Substitutions in a minibinder designed against a barley RNase H type-1 domain-containing protein

The target was the RNase H type-1 domain-containing protein from Hordeum vulgare subsp. vulgare.

Target sequence: MVPSHQGKLTANQKEEVQPKDRVQRWTKPPPGWTKLNIDGDYSEGNKTGGAGMILRDEEGQVIFSSCRYLRTCSSALEAELMACLEGISIARVWSELPMIVELDCSCAVQMIVEEGIDRSPHATLVMQLKQALGEIGEHVISHVVRSRNALADALARLGRINHRTAVWLRGIPEEVDTLCKEDSVG

Starting binder sequence: MSDLEEDLEDDQENFERYKKQYERLEKELEEAEKSGDEEKVKKVKKKLKKTKSKMDVFRFEIRQDKKELQ

In silico complex, binder last:
Amino acid sequence: MVPSHQGKLTANQKEEVQPKDRVQRWTKPPPGWTKLNIDGDYSEGNKTGGAGMILRDEEGQVIFSSCRYLRTCSSALEAELMACLEGISIARVWSELPMIVELDCSCAVQMIVEEGIDRSPHATLVMQLKQALGEIGEHVISHVVRSRNALADALARLGRINHRTAVWLRGIPEEVDTLCKEDSVG
Amino acid sequence: MSDLEEDLEDDQENFERYKKQYERLEKELEEAEKSGDEEKVKKVKKKLKKTKSKMDVFRFEIRQDKKELQ
Repeated sequence: MVPSHQGKLTANQKEEVQPKDRVQRWTKPPPGWTKLNIDGDYSEGNKTGGAGMILRDEEGQVIFSSCRYLRTCSSALEAELMACLEGISIARVWSELPMIVELDCSCAVQMIVEEGIDRSPHATLVMQLKQALGEIGEHVISHVVRSRNALADALARLGRINHRTAVWLRGIPEEVDTLCKEDSVG
Repeated sequence: MSDLEEDLEDDQENFERYKKQYERLEKELEEAEKSGDEEKVKKVKKKLKKTKSKMDVFRFEIRQDKKELQ
């Protein structure tokens, strides 16, 4: 793993953010595209996970958001891959637009975009993912830093911590409303 | 390296990956045209269009990353 700079910004953007220390945030997709942000959450202690998923259009408007409780999950990587598969499956029902699938797990991105047969313990899940991607329209898979994936992370934690599975059409749960508004500014 | 610089590098790497894929497909198209395999020509042209779209997405993302770095 390549170490990142300690450019982590923890300040609230409203009153305390200095212009030079801006919080890095989600960016809107190009015109005609959507962005599907995906994150998995994992608890080693009880082997459970959560999935967070949100699809937004070129203006940053929510097409759907979702969280899911993963009763059994063996790793953070598995949570991420499961979240990605479910997010793509939901997105294909509710949008026909091209999509950029954003994940903050470089290992998951690499497994999804690599050609050939995956021989890892996750091979079946990766195969299902690649098949699901082949069934949707135009798409790209992209890695983003965690600070640009905060809303999906919050949804994944909501799913795991609150044991909650839900889909919101054209909406988001109240718990993540502030993060969604912050993303929309950019 | 900052997170934004890391994203820029990732976007540039993705752009280069699809650019190389596009170049391979151009060669494949040339071979298909020489062979007269009309079904192969159609298939490769469709892949070229999709690969071009991916390059354009990452070109846009690179532009956005550079704007944020300023």

All structures and effects described here were derived by comparing computational predictions, and none was measured.

The first step combined p.Asp7Ala and p.Phe60Tyr. In comparison to the starting design, this binder showed a large predicted gain in affinity. Asp7, in the binder's first helix, had lain against target Val144 and Val145, with a hydrogen bond to the Val145 backbone and a salt bridge to target Arg148. Alanine only grazed Val145 and Arg148. In the second helix, Phe60 had touched target Pro30, whereas tyrosine spread across Pro29, Pro30 and Pro31. Aromatic rings stack well on prolines, so this may have helped, although neither substitution was tested alone. Binder Asp3 and Glu61 also gained hydrogen bonds to target Ser147 and Thr27, respectively. This variant became the parent.

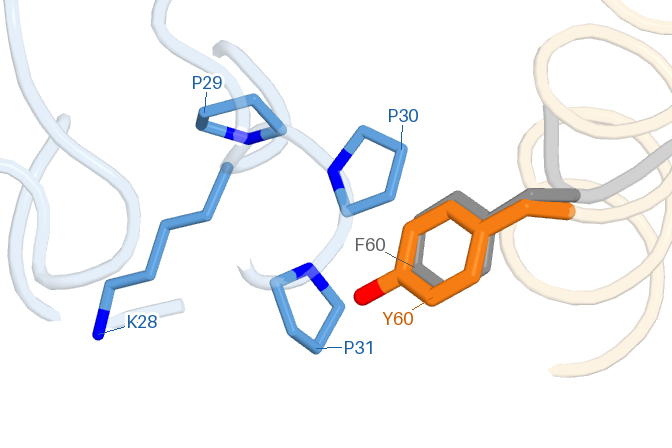
The p.Phe60Tyr site beside target Lys28 and Pro29 to Pro31, with the old side chain gray, the new one orange and target residues blue. These views use one predicted model apiece and draw its polar contacts as dashes; a bond that most other predictions lack is treated as absent in the text.

As for p.Arg17Gly with p.Lys54Met, the binder ended up with far worse predicted binding than the parent and no reliable placement on the target. Binder Arg17 had made no consistent contact, but glycine tends to destabilize helices. Binder Lys54 had rested on target Val140, and methionine offered a similar length without the charge. Either change could have been responsible, and neither was kept.

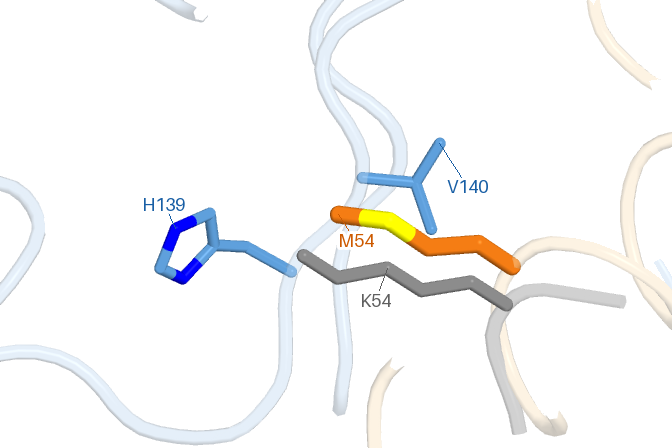
The p.Lys54Met site with target His139 and Val140.

Next, p.Lys49Val and p.Phe58Ala were examined. Predicted binding was greatly enhanced. Binder position 49 had no stable contact before or after, and alanine at 58 gave up the phenylalanine's packing on target Val140 and Ser142. The binder shifted, however: its Asp3 left target Val145 and Ser147, while its Asp10 settled against target His143 and Val145 and hydrogen-bonded to the Val145 backbone. Removing the bulky ring may have allowed a better fit, though a contribution from the valine could not be excluded. This variant became the parent, retaining Ala7 and Tyr60.

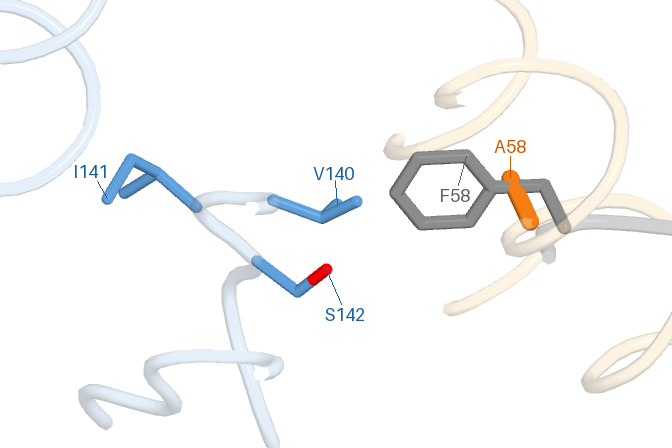
The p.Phe58Ala site with target Val140, Ile141 and Ser142.

According to the structural model, p.Glu6Lys with p.Tyr18Ile sharply decreased binding, leaving no dependable pose. In the parent, binder Glu6 lay against target Val145. Binder Tyr18 packed on target Val113 and Val140 and hydrogen-bonded to the backbone of Ile141. Isoleucine has neither tyrosine's reach nor its hydroxyl, a plausible cause, although the charge reversal at position 6 may also have mattered. The parent was retained.

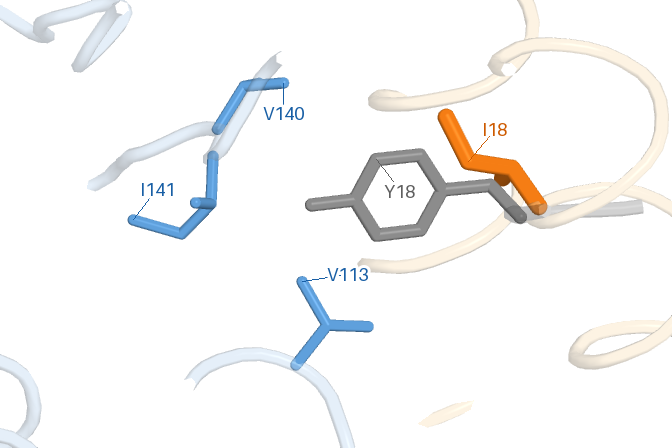
The p.Tyr18Ile variant overlaid on the parent's pose, near target Val113, Val140 and Ile141.

Against the target, the variant with p.Val57Leu and p.Glu61Asp was predicted to perform far worse than the parent, and its position was uncertain. Binder Val57 had sat in a hydrophobic patch formed by target Trp33, Ile100 and Val140. Binder Glu61 had hydrogen-bonded to target Thr27 and formed a salt bridge with Lys35, despite the like charge of target Glu102 nearby. Leucine may have fitted the patch poorly, or the shorter aspartate may have fallen short of its partners. Both were discarded.

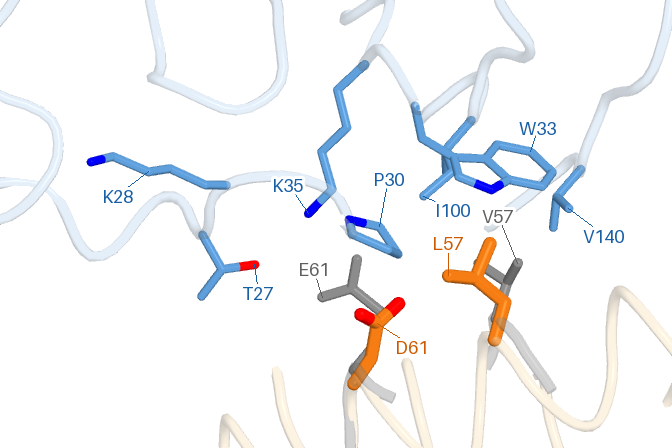
The p.Val57Leu and p.Glu61Asp variant overlaid on the parent's pose, near target Thr27, Trp33, Lys35, Ile100 and Val140.

If p.Tyr18Trp and p.Val57Ala were made, binding would probably be severely compromised. The model found no convincing pose, and the parent stayed. Tryptophan is aromatic but larger than tyrosine, and perhaps could not reproduce the bond to target Ile141. Alanine would cover less of the patch around target Trp33. Together with the leucine result, this suggested that binder position 57 needed valine's particular size and shape.

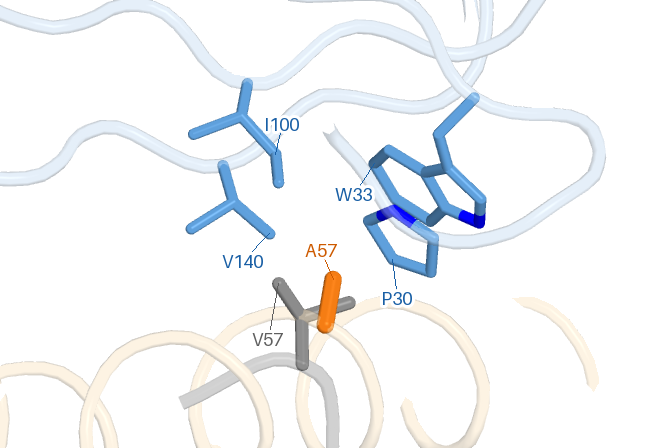
The p.Val57Ala site with target Pro30, Trp33, Ile100 and Val140.

With p.Asp10Gln and p.Asn14Leu, the binder showed a large predicted loss of affinity relative to the parent and could not be placed with confidence. Binder Asp10 had hydrogen-bonded to target His143 and the backbone of Val144 and Val145. Binder Asn14, one helical turn away, had packed on target Ser142 and His143 and bonded to the His143 backbone. Short polar side chains suit exposed backbone along a strand and its adjoining loop. Glutamine's extra length and leucine's nonpolar side chain probably disturbed that arrangement, and neither was carried forward.

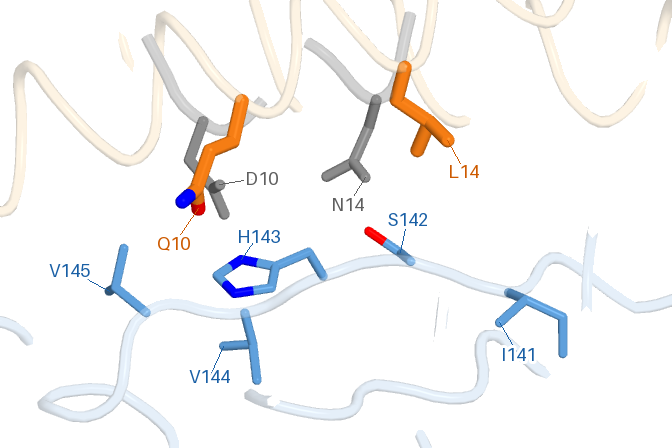
The p.Asp10Gln and p.Asn14Leu sites along target Ile141 to Val145.

As for p.Glu6Gln with p.Glu61Ser, predicted binding ended up far weaker, with no trustworthy pose, so the parent stood. Glutamine preserved the size of the binder residue that touched target Val145, but removed its charge. Serine at 61 was both short and neutral, and could not have supplied the salt bridge to target Lys35, which seemed the likelier explanation.

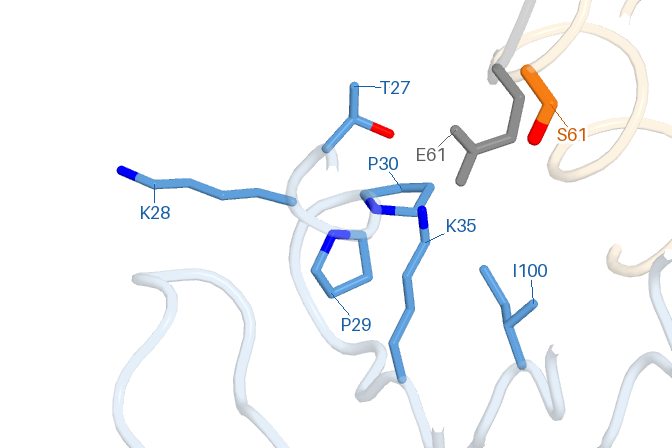
The p.Glu61Ser site with target Thr27, Pro30, Lys35 and Ile100.

The following step examined p.Leu4Trp and p.Val57Arg. Predicted binding was greatly diminished, no pose was well supported, and both were dropped. Binder Leu4 had only brushed target Arg148, so its contacts said little about tryptophan's effect. Arginine at 57 put a long, charged side chain where valine had met target Trp33, Ile100 and Val140, probably a poor match for that nonpolar surface.

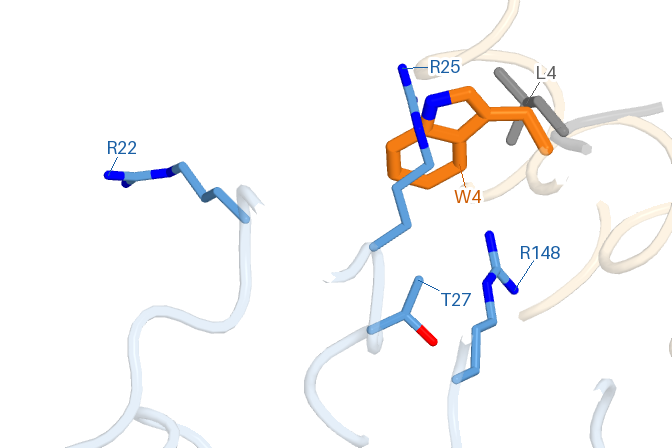
The p.Leu4Trp variant overlaid on the parent's pose, near target Arg22, Arg25, Thr27 and Arg148.

According to the model, p.Lys54Phe with p.Glu61Gln strongly decreased binding, although the binder still found a pose. Phenylalanine extended the contact at binder position 54 from target Val140 to His139 and Ile141. Binder Gln61 kept the hydrogen bond to target Thr27 and removed the like-charge pairing with Glu102, but lost the salt bridge to Lys35. Broader packing thus did not guarantee improvement, and the lost bridge may have outweighed it. The parent was kept.

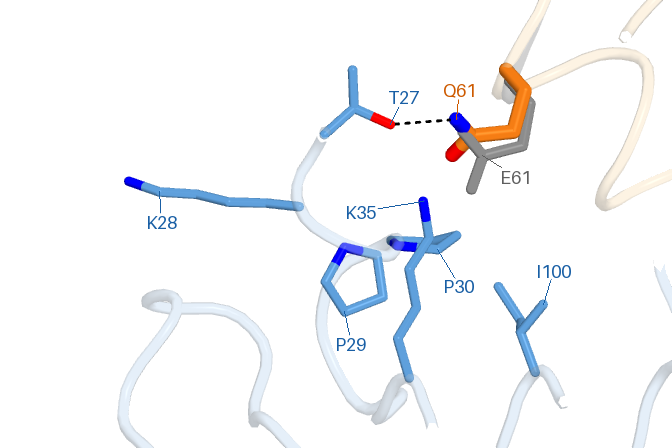
The p.Glu61Gln site with target Thr27, Pro30, Lys35 and Ile100.

The variant carrying p.Ala7Glu and p.Lys54Arg performed far worse than the parent in the prediction, lacked a credible pose and was set aside. Binder Ala7 had packed on target Arg148. Glutamate might have paired with that arginine, but may instead have crowded it. Arginine at binder position 54 preserved the positive charge while bringing a bulkier tip near target Val140. The contacts did not identify the cause.

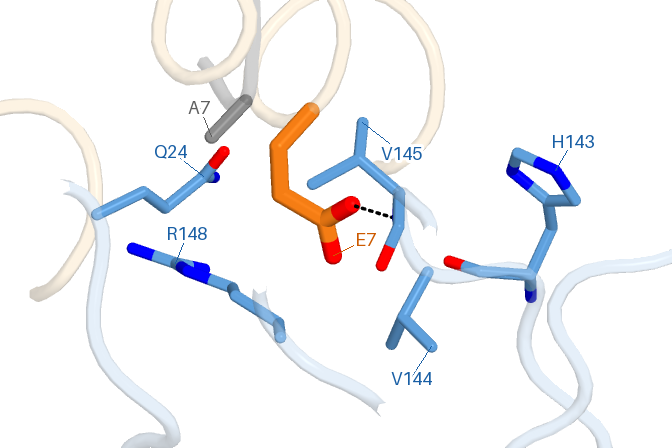
The p.Ala7Glu site with target Gln24, His143 to Val145 and Arg148.

If p.Glu6Asp and p.Asn14Arg were introduced, binding would be expected to suffer greatly. The binder's placement was again unresolved, and the parent remained. Aspartate shortened the side chain that had reached target Val145. Arginine was probably too long to reproduce the close hydrogen bond between binder Asn14 and the backbone of target His143.

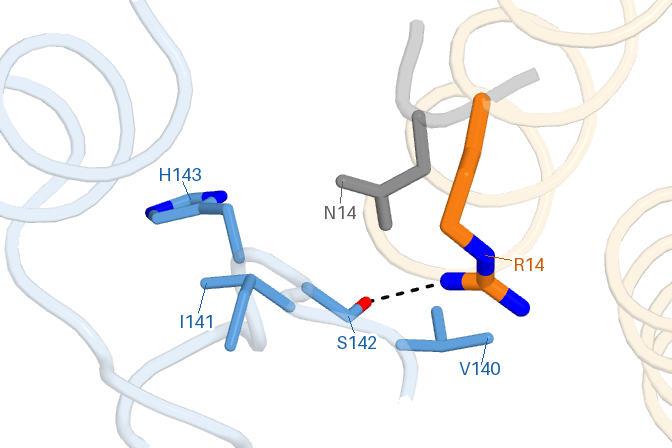
The p.Asn14Arg site along target Val140 to His143.

The binder carrying p.Glu6Leu and p.Asn14Gln showed a large loss of predicted affinity against the parent. Binder Leu6 hardly reached target Val145, despite being hydrophobic. Binder Gln14 kept the packing and backbone bond at target His143 but lost Ser142. Elsewhere, binder Asp10 lost its packing and bond at target Val145, and binder Arg17 left target Val109. New contacts from binder Ala7 to target Val145 and binder Tyr60 to target Pro29 apparently did not compensate. The longer amide may have displaced the first helix. Neither substitution was adopted.

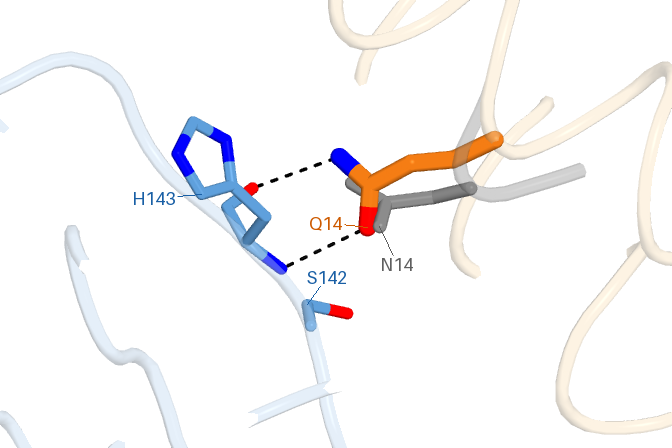
The p.Asn14Gln site with target Ser142 and His143.

As for p.Lys47Gln with p.Lys54Asn, the modelled binder ended up binding far worse, leaving the parent in place. Binder Lys47 had formed a salt bridge with target Glu115, whereas glutamine made no lasting contact. Binder Asn54 still touched target Val140, and binder Lys50 gained packing and hydrogen bonds at target His139. The missing salt bridge was the most visible cost, although every variant that replaced Lys54 had also fared badly.

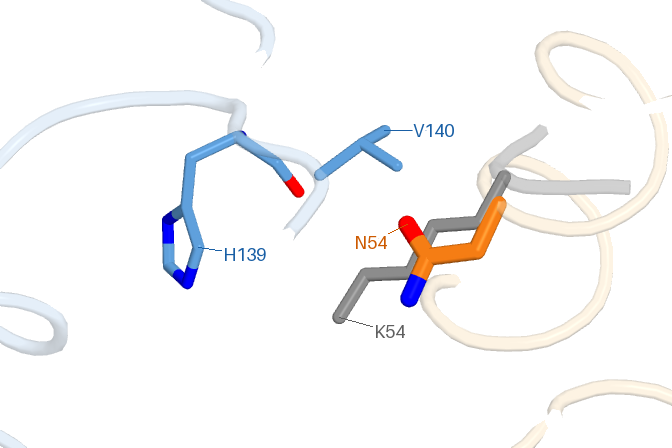
The p.Lys54Asn site with target His139 and Val140.

Here p.Tyr18His and p.Glu61Asp were examined. Predicted binding was greatly diminished, with no secure pose, and neither was kept. Histidine's smaller, more polar ring probably could not both cover target Val113 and Val140 and reach the Ile141 backbone. Aspartate at binder position 61 had now appeared in two much weaker variants, suggesting that charge without sufficient reach did not satisfy target Lys35 and Thr27.

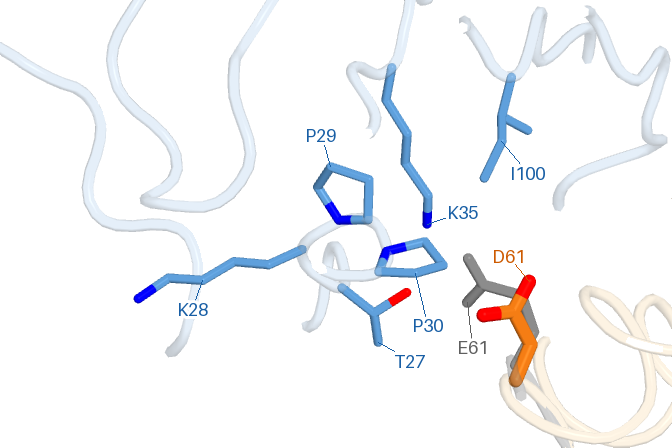
The p.Glu61Asp variant overlaid on the parent's pose, near target Thr27, Pro30, Lys35 and Ile100.

The best design was therefore the one from the third step, carrying p.Asp7Ala, p.Lys49Val, p.Phe58Ala and p.Phe60Tyr. Its interface was modelled with confidence, and its predicted binding was far better than that of the starting design.

Final binder sequence: MSDLEEALEDDQENFERYKKQYERLEKELEEAEKSGDEEKVKKVKKKLVKTKSKMDVARYEIRQDKKELQ

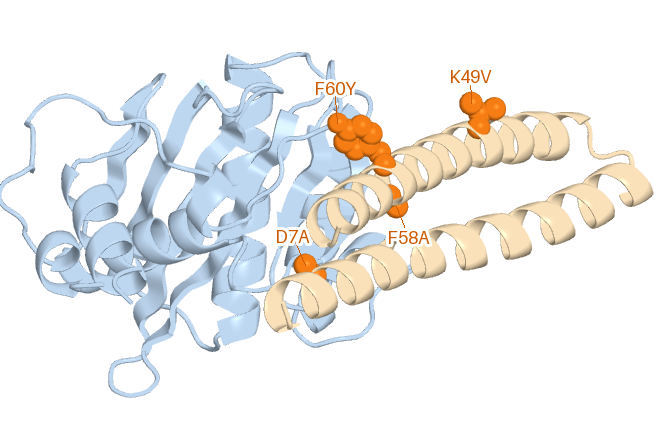
The whole final complex, with the target pale blue, the binder pale orange and side chains that differ from the start as orange spheres.

Because substitutions came in pairs, preferences at single positions remained inferences. In the binder's first helix, the predictions favored short polar residues, Asp10 and Asn14, along target Ser142 to Val145, and Tyr18 to cover target Val113 and Val140 while bonding to the Ile141 backbone. In the second helix, they favored compact, hydrophobic Val57 on target Trp33, Ile100 and Val140, Tyr60 on the proline loop, and Glu61, with the charge and reach for target Lys35 and Thr27. Binder Glu6 on target Val145, Lys54 on target Val140 and Lys47 paired with target Glu115 also seemed worth preserving, while binder Asp11 and Asp65 formed salt bridges with target Arg148. The predictions favored keeping binder positions 7 and 58 small, and avoiding longer side chains at 10 and 14, replacement of the tyrosine at 18, a change of size or charge at 57, and a shorter or neutral residue at 61.